# Residue replacements in a nanobody against a response regulator receiver protein

The target is a response regulator receiver protein from the TACK group of archaea, and the sequence used may be a single domain of it. Its binding site is mainly a helical face, bordered by a strand and a loop. The binder is a 115-residue nanobody, numbered sequentially rather than by an antibody scheme.

Target sequence: MRTTLAVILVVDDNTDLLGLNTFMLKNLDYDVITATNGEEAVAAYKTARPDIVIMDIKMPKMDGFDAFFKIKKMNQSAKIILISAYAIDEKKLLNAQSMGLLNVINKPYEFDDIEKLIKEHVGD

Starting nanobody: EVQLVESGGGLVQAGESLRLSCAASGSLEIYTLYGWYRQPPGKQREGVAAITRSDSTAYAESVKGRFAISKANAKNTVYLQMNSLRPEDTAVYYCKVENRRYEYWGQGTQVTVSS

Co-folded model of the target and the binder:
Amino acid sequence: MRTTLAVILVVDDNTDLLGLNTFMLKNLDYDVITATNGEEAVAAYKTARPDIVIMDIKMPKMDGFDAFFKIKKMNQSAKIILISAYAIDEKKLLNAQSMGLLNVINKPYEFDDIEKLIKEHVGD
Amino acid sequence: EVQLVESGGGLVQAGESLRLSCAASGSLEIYTLYGWYRQPPGKQREGVAAITRSDSTAYAESVKGRFAISKANAKNTVYLQMNSLRPEDTAVYYCKVENRRYEYWGQGTQVTVSS
């Protein structure tokens, strides 16, 4: 049994969606850290070492692939799930998969899809 | 900085409705998320409903279809309409508003639903 709450980093430049996902995750007894772009996500990972990262690919400045690779350089065991709305750059996807990307969720998605993946990879 | 005052709680019978209000001492427009939480007797506080600045909503599964969150920025007030109340909805209900830096809570209002 886990004695502390798992820490989830949620990364999305859409602050409304970020807020709703945070509300739902906290209601499932997770600690939640948020970021609104890839640079923020990398900084948050460095500081907090979350148990899993749920990150949108399309973001201004540093996108989710760039942030994924930077986080993996810091911690090869980092657990990262990416969220995609459109066709994915196949070369970047293959590279991320070779470095241990857990999954890609396509939009539109339901919150239950996120919850299922977190439980699968973080455990109880 | 902001003060939140909940009202509208009370004792009701199962199946009845209540409307909770959360009046803010200042503008609600500076926050990004507005929510209702509850603490049932002997249990931890849990999220009930949330609404965003753009009026997107989320609900705990146990209240979906029965409860509705709304806000009126002109009145600096957040509402929770609670229909088809059940004894398990008995709790102290709290209002919360937040942005990415700060969160503020109300003092709570008691809702008791008798069978």

Structures and outcomes alike are computed, not measured, with each replacement's effect inferred from the predicted interface.

Initially, binder L33 in CDR1 rests on target G19. In CDR2, T52 lies against target D16 and L20, S54 hydrogen-bonds to target D16, A50 meets target F23, and A58 meets target F23 and M24. Framework Y37 also contacts target F23, while the backbone of framework G47 hydrogen-bonds to target N27. R100 in CDR3 reaches target T34, T36 and E40. Each variant is built on and compared with the running best, initially this design.

## Variant 1: Y102G

In the presence of Y102G, predicted binding appears unaffected. Neither tyrosine nor glycine at this CDR3 position makes a stable target contact. Nearby binder R100 loses its contact with target T36 and its salt bridge to target E40, suggesting that these contribute little. The starting design is retained.

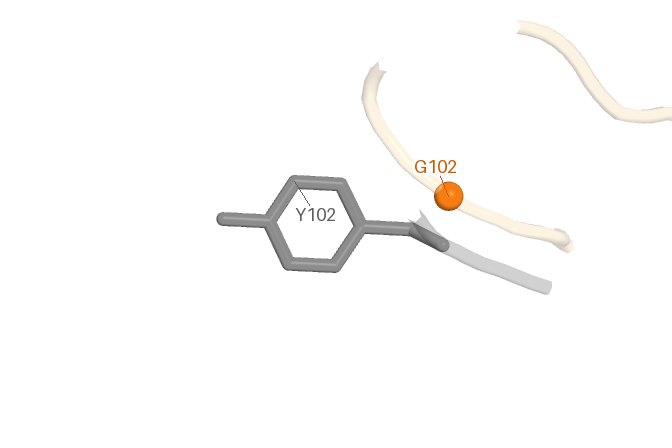
Y102G, with no target residue near enough to draw; close-ups show the old side chain in gray, the new in orange and target residues in blue. These views use one predicted model apiece and draw its polar contacts as dashes; the text counts only contacts that most of the models share.

## Variant 2: R100Y

R100Y is predicted to yield a binder equivalent to the running best. The arginine hydrogen-bonds to the side chain and backbone of target T34, lies against T36 and pairs with E40. Tyrosine exchanges all of this for contact with target T15. The polar network may be worth little because water competes for such groups, or the new contact may compensate. R100 stays.

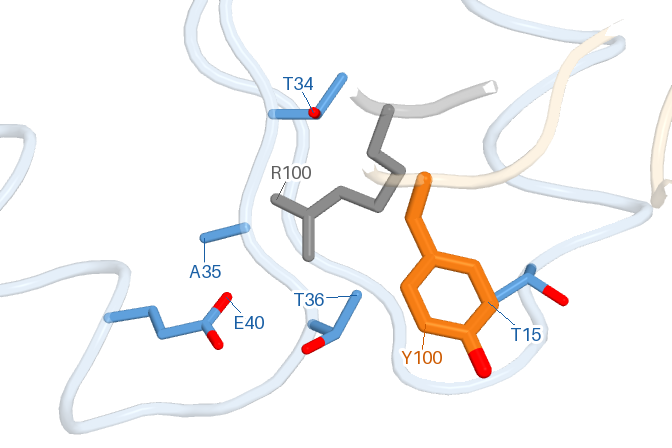
R100Y beside target T15, T34, A35, T36 and E40.

## Variant 3: L33Q

With L33Q, the binder is likely on par with the running best in predicted affinity. Glutamine rests on target G19 just as leucine does. Glycine leaves a shallow patch on the helix, which a flexible side chain of similar size can apparently cover even with a polar tip. L33 is kept.

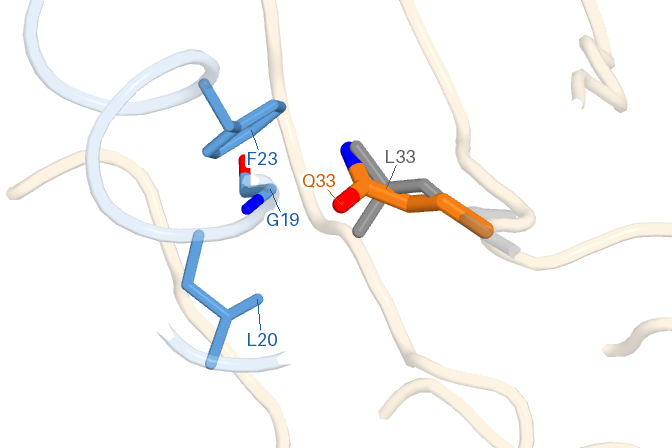
L33Q beside target G19, L20 and F23.

## Variant 4: R53L/S54G/R100Y

Per the model, R53L/S54G/R100Y probably does not alter affinity. Binder position 53 only grazes target D16 with either residue. G54 loses the serine's hydrogen bond to D16, but binder T52 gains one, possibly compensating. Y100 gives up the arginine's network and merely brushes target T34 and T36. None of the three is carried forward.

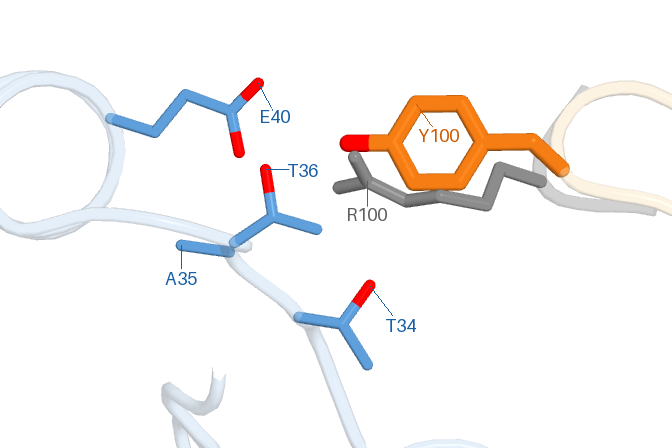
R100Y beside target T34, A35, T36 and E40.

## Variant 5: A58L

The A58L variant, set against the running best, is predicted to be a much weaker binder. The alanine's methyl group sits against target F23 and M24, whereas the leucine variant has no reliably placed complex. Although leucine suits these hydrophobic neighbours chemically, there is probably too little room for it. A58 remains.

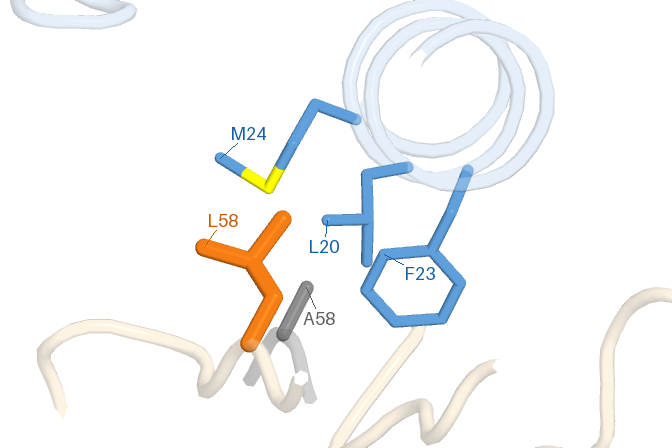
A58L beside target L20, F23 and M24.

## Variant 6: T52Y

In the presence of T52Y, predicted binding appears greatly diminished. Threonine fits against target D16 and L20, but with tyrosine the binder cannot be positioned with confidence. CDR2 presumably approaches the helix too closely here to admit a ring. The replacement is dropped.

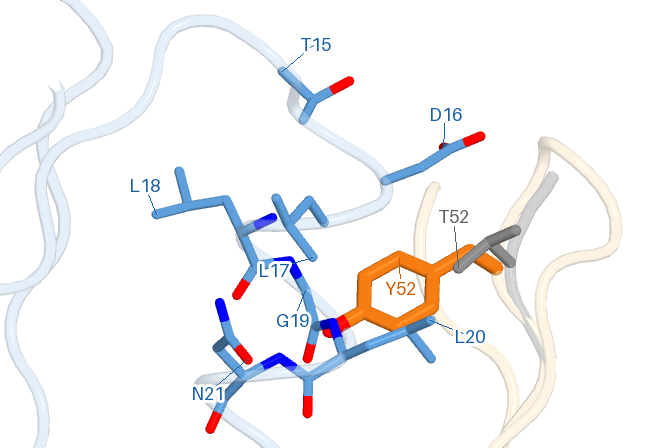
T52Y laid onto the earlier design's pose, beside target residues T15 through N21.

## Variant 7: T32E

T32E is predicted to yield a tighter binder. The CDR1 threonine has no stable target contact, while the longer glutamate just reaches target T15 and D16. Such marginal contacts do not explain the gain, particularly as D16 is also acidic. This variant becomes the running best.

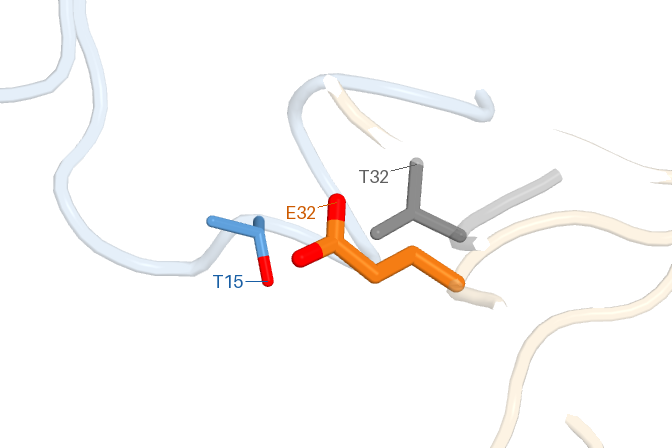
T32E beside target T15.

## Variant 8: T52A/R53I

With T52A/R53I, predicted binding is likely tighter than that of the running best. Binder A52 keeps the threonine's contacts with target D16 and L20, and I53, like arginine, only skims D16. Binder A58 loses contact with target F23. A smaller residue at 52 may let CDR2 settle better on the helix, although the two replacements cannot be credited separately. Both join E32 in the running best.

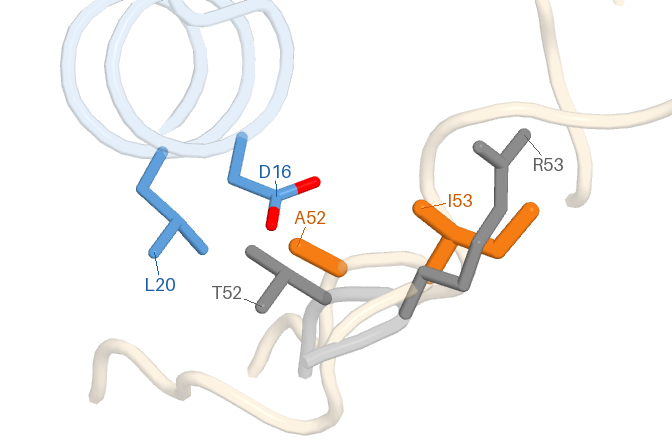
T52A/R53I beside target D16 and L20.

## Variant 9: L33H/R100L

Per the model, L33H/R100L probably lowers affinity sharply. Binder L33 now covers target G19 and L20; histidine keeps G19 and hydrogen-bonds to the backbone of target T15, but loses L20. Binder L100 makes no lasting contact in place of the arginine's network, while A58 regains target F23. The earlier tolerance of R100Y casts suspicion on the histidine ring, though L100 may contribute. Neither is kept.

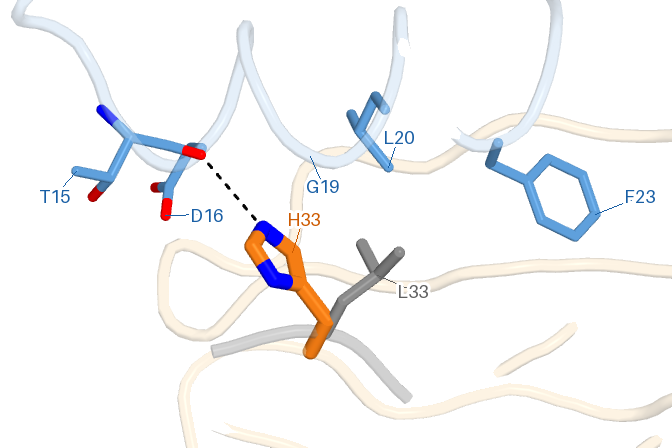
L33H beside target T15, D16, G19, L20 and F23.

## Variant 10: A50T/T57F

The A50T/T57F variant, set against the running best, is a weaker binder in the prediction. Binder T50 still meets target F23, and F57, like threonine, scarcely reaches target L20. However, binder A52 and A58 both lose contact with L20. Added bulk at either replaced position may lift CDR2 away from this leucine. The pair is discarded.

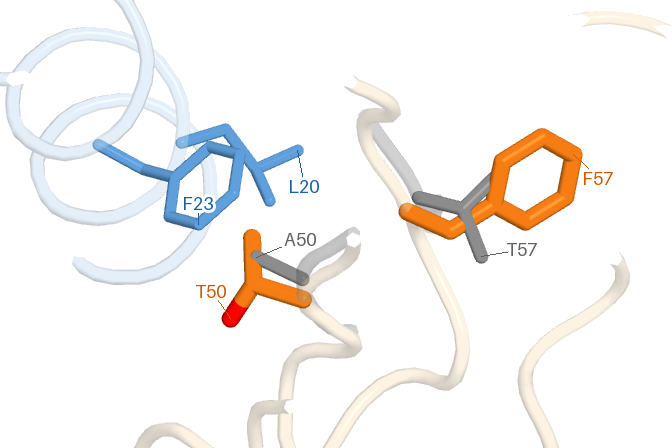
A50T/T57F beside target L20 and F23.

## Variant 11: S54V

In the presence of S54V, predicted binding appears diminished. Serine hydrogen-bonds to target D16, whereas valine only presses against it. A branched, nonpolar group probably shields the carboxylate from water without offering a donor in return. S54 stays.

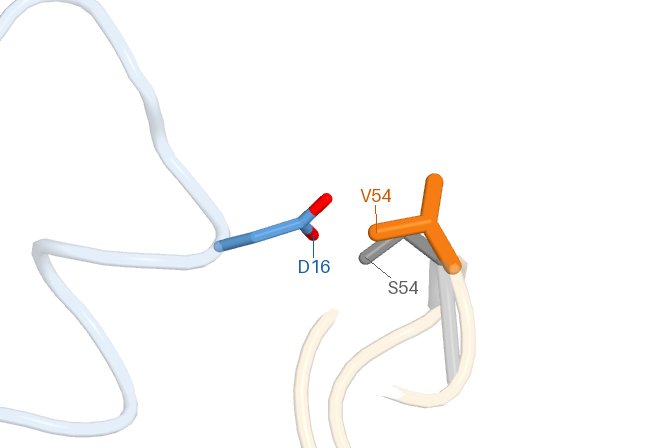
S54V beside target D16.

## Variant 12: S56I

S56I is expected to yield a binder equivalent to the running best. Isoleucine makes full contact with target L20, which serine only grazes. The pairing is chemically suitable, yet extra hydrophobic contact here brings no evident benefit, and it is not adopted.

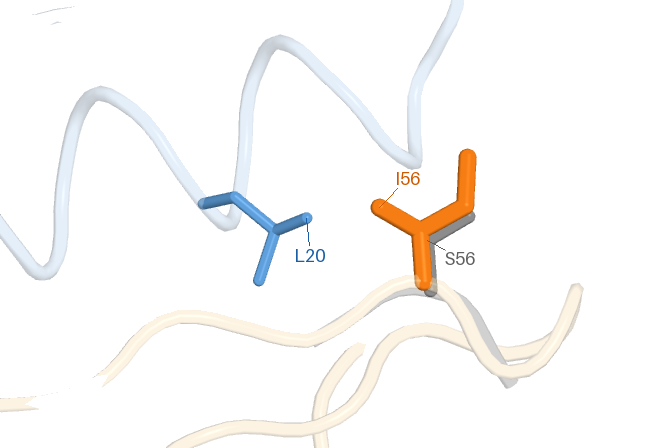
S56I beside target L20.

## Variant 13: A50W/I53E/A58Y

With A50W/I53E/A58Y, predicted binding is likely far looser than that of the running best. Beforehand, binder A50 meets target F23, A58 meets target L20 and M24, and I53 skims target D16; afterwards, no dependable binding arrangement emerges. Two large rings probably overcrowd the helical face, consistent with A58L, and E53 could add repulsion from D16. All three are dropped.

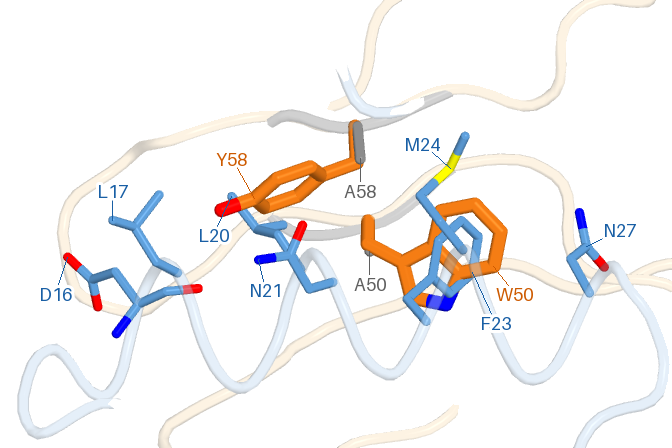
A58Y and A50W laid onto the earlier design's pose, beside target D16, L17, L20, N21, F23, M24 and N27.

## Variant 14: S54N/Y59G

Per the model, S54N/Y59G probably leaves affinity unchanged. Binder N54 lies against target D16 and hydrogen-bonds to it through both side chain and backbone, and the I53 backbone adds another bond. Position 59 stays peripheral, with tyrosine brushing target M24 and glycine brushing F23 and M24. The extra bonds may add little over serine's, or losing the tyrosine may offset them. The running best stands.

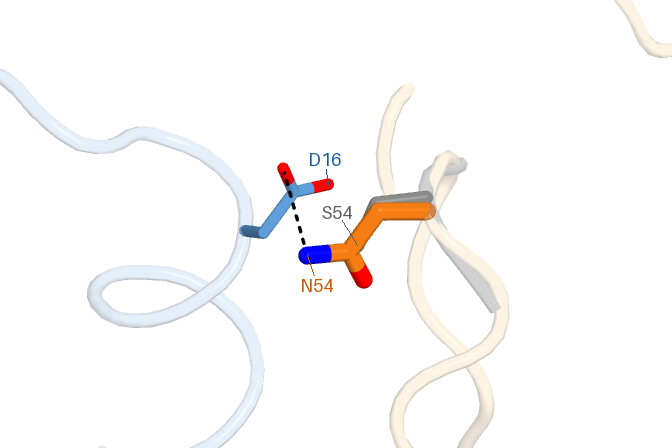
S54N beside target D16.

## Variant 15: I53K/S54G/S56G

The I53K/S54G/S56G variant, set against the running best, is predicted to be a stronger binder. Binder G54 hydrogen-bonds to target D16 through its backbone, replacing the serine's bond. K53 only grazes D16, and G56 only grazes target L20, like their predecessors. Binder E32 now rests on target T15, and A58 regains target F23. The glycines may let the loop seat more closely, and lysine may complement the acidic D16, but neither effect is isolated. All three are carried forward.

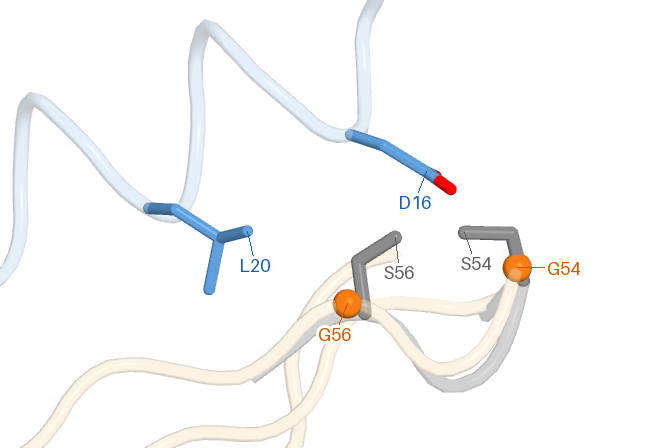
S54G and S56G beside target D16 and L20.

## Variant 16: E32L/L33P

In the presence of E32L/L33P, predicted binding appears greatly diminished. Binder L32 loses the glutamate's contact with target T15, and P33 keeps target G19 but not L20. CDR1 thus gives up two contacts, and proline may also distort its backbone. The pair is rejected.

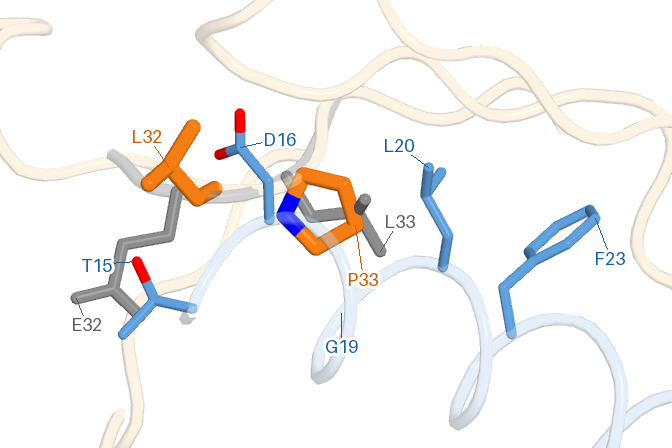
E32L/L33P beside target T15, D16, G19, L20 and F23.

## Variant 17: E32S/L33F/A58D

E32S/L33F/A58D is predicted to yield a much looser binder. Binder S32 leaves target T15 and only brushes D16, while F33 keeps target G19 but trades L20 for F23. D58 adds target L20 to the alanine's contacts with F23 and M24, placing a charge among hydrophobic groups, which is probably costly. Binder R100 swaps its hydrogen bond to the target T34 backbone for one to T36. Any of the three could be responsible, and none is kept.

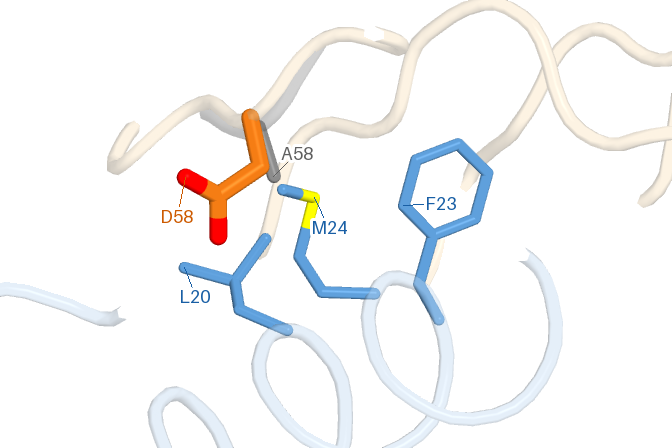
A58D beside target L20, F23 and M24.

## Variant 18: L33Y

With L33Y, predicted binding is likely far looser than that of the running best. Tyrosine retains target G19 but loses the leucine's contact with L20, as histidine, proline and phenylalanine do. This single replacement suggests that a rigid ring fits the shallow patch poorly, whereas flexible leucine and, in the starting design, glutamine can adapt. L33 is retained.

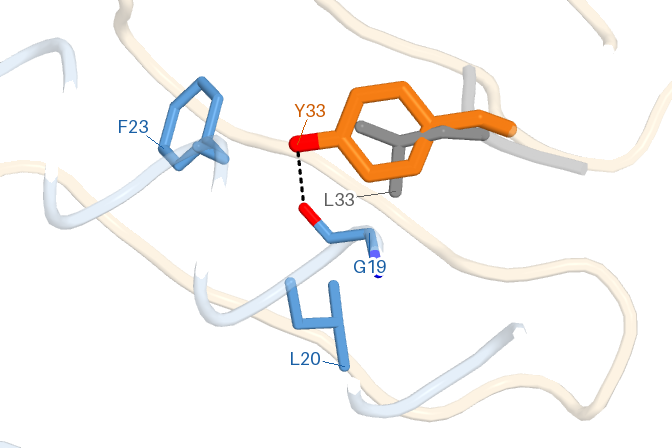
L33Y beside target G19, L20 and F23.

## The best design and the target's preferences

The best design is variant 15, which differs from the start by T32E/T52A/R53K/S54G/S56G. It is predicted to bind far better than the starting nanobody, with a confidently modelled interface.

Final sequence: EVQLVESGGGLVQAGESLRLSCAASGSLEIYELYGWYRQPPGKQREGVAAIAKGDGTAYAESVKGRFAISKANAKNTVYLQMNSLRPEDTAVYYCKVENRRYEYWGQGTQVTVSS

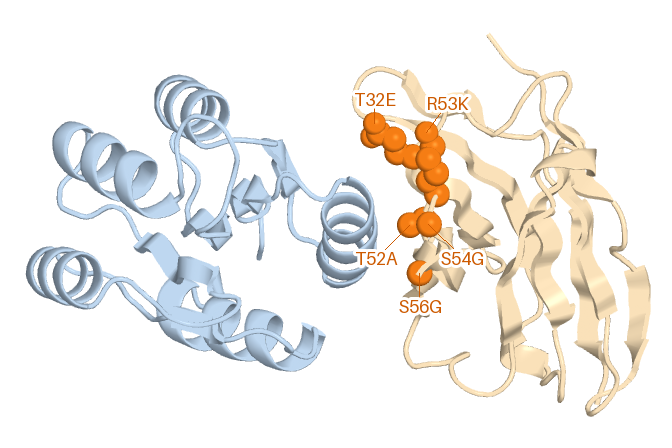
The final complex, with the target in pale blue, the binder in pale orange and side chains that differ from the start as orange spheres.

The predictions favor a close fit to the target helix bearing T15, D16, G19, L20, F23 and M24. Binder positions 50, 52 and 58 carry much of this interface, and alanine is preferred at each, although the evidence at 50 comes only from combined replacements. Position 33 favors a flexible, medium-sized residue, with leucine spanning target G19 and L20, and position 32 favors glutamate beside target T15. Position 54 suits a residue that can hydrogen-bond to target D16, through a small polar side chain or a glycine backbone; glycine there accompanies K53 and G56 in the best design.

Framework Y37 and G47 retain their contacts with target F23 and N27 but are untested. Binder R100 makes many polar contacts, yet tyrosine substitutes without predicted loss, and extra contact at 56 brings no gain. The predictions disfavor bulk at 52 and 58, rings at 33 and valine at 54, and, less certainly, larger residues at 50 and a charge at 58.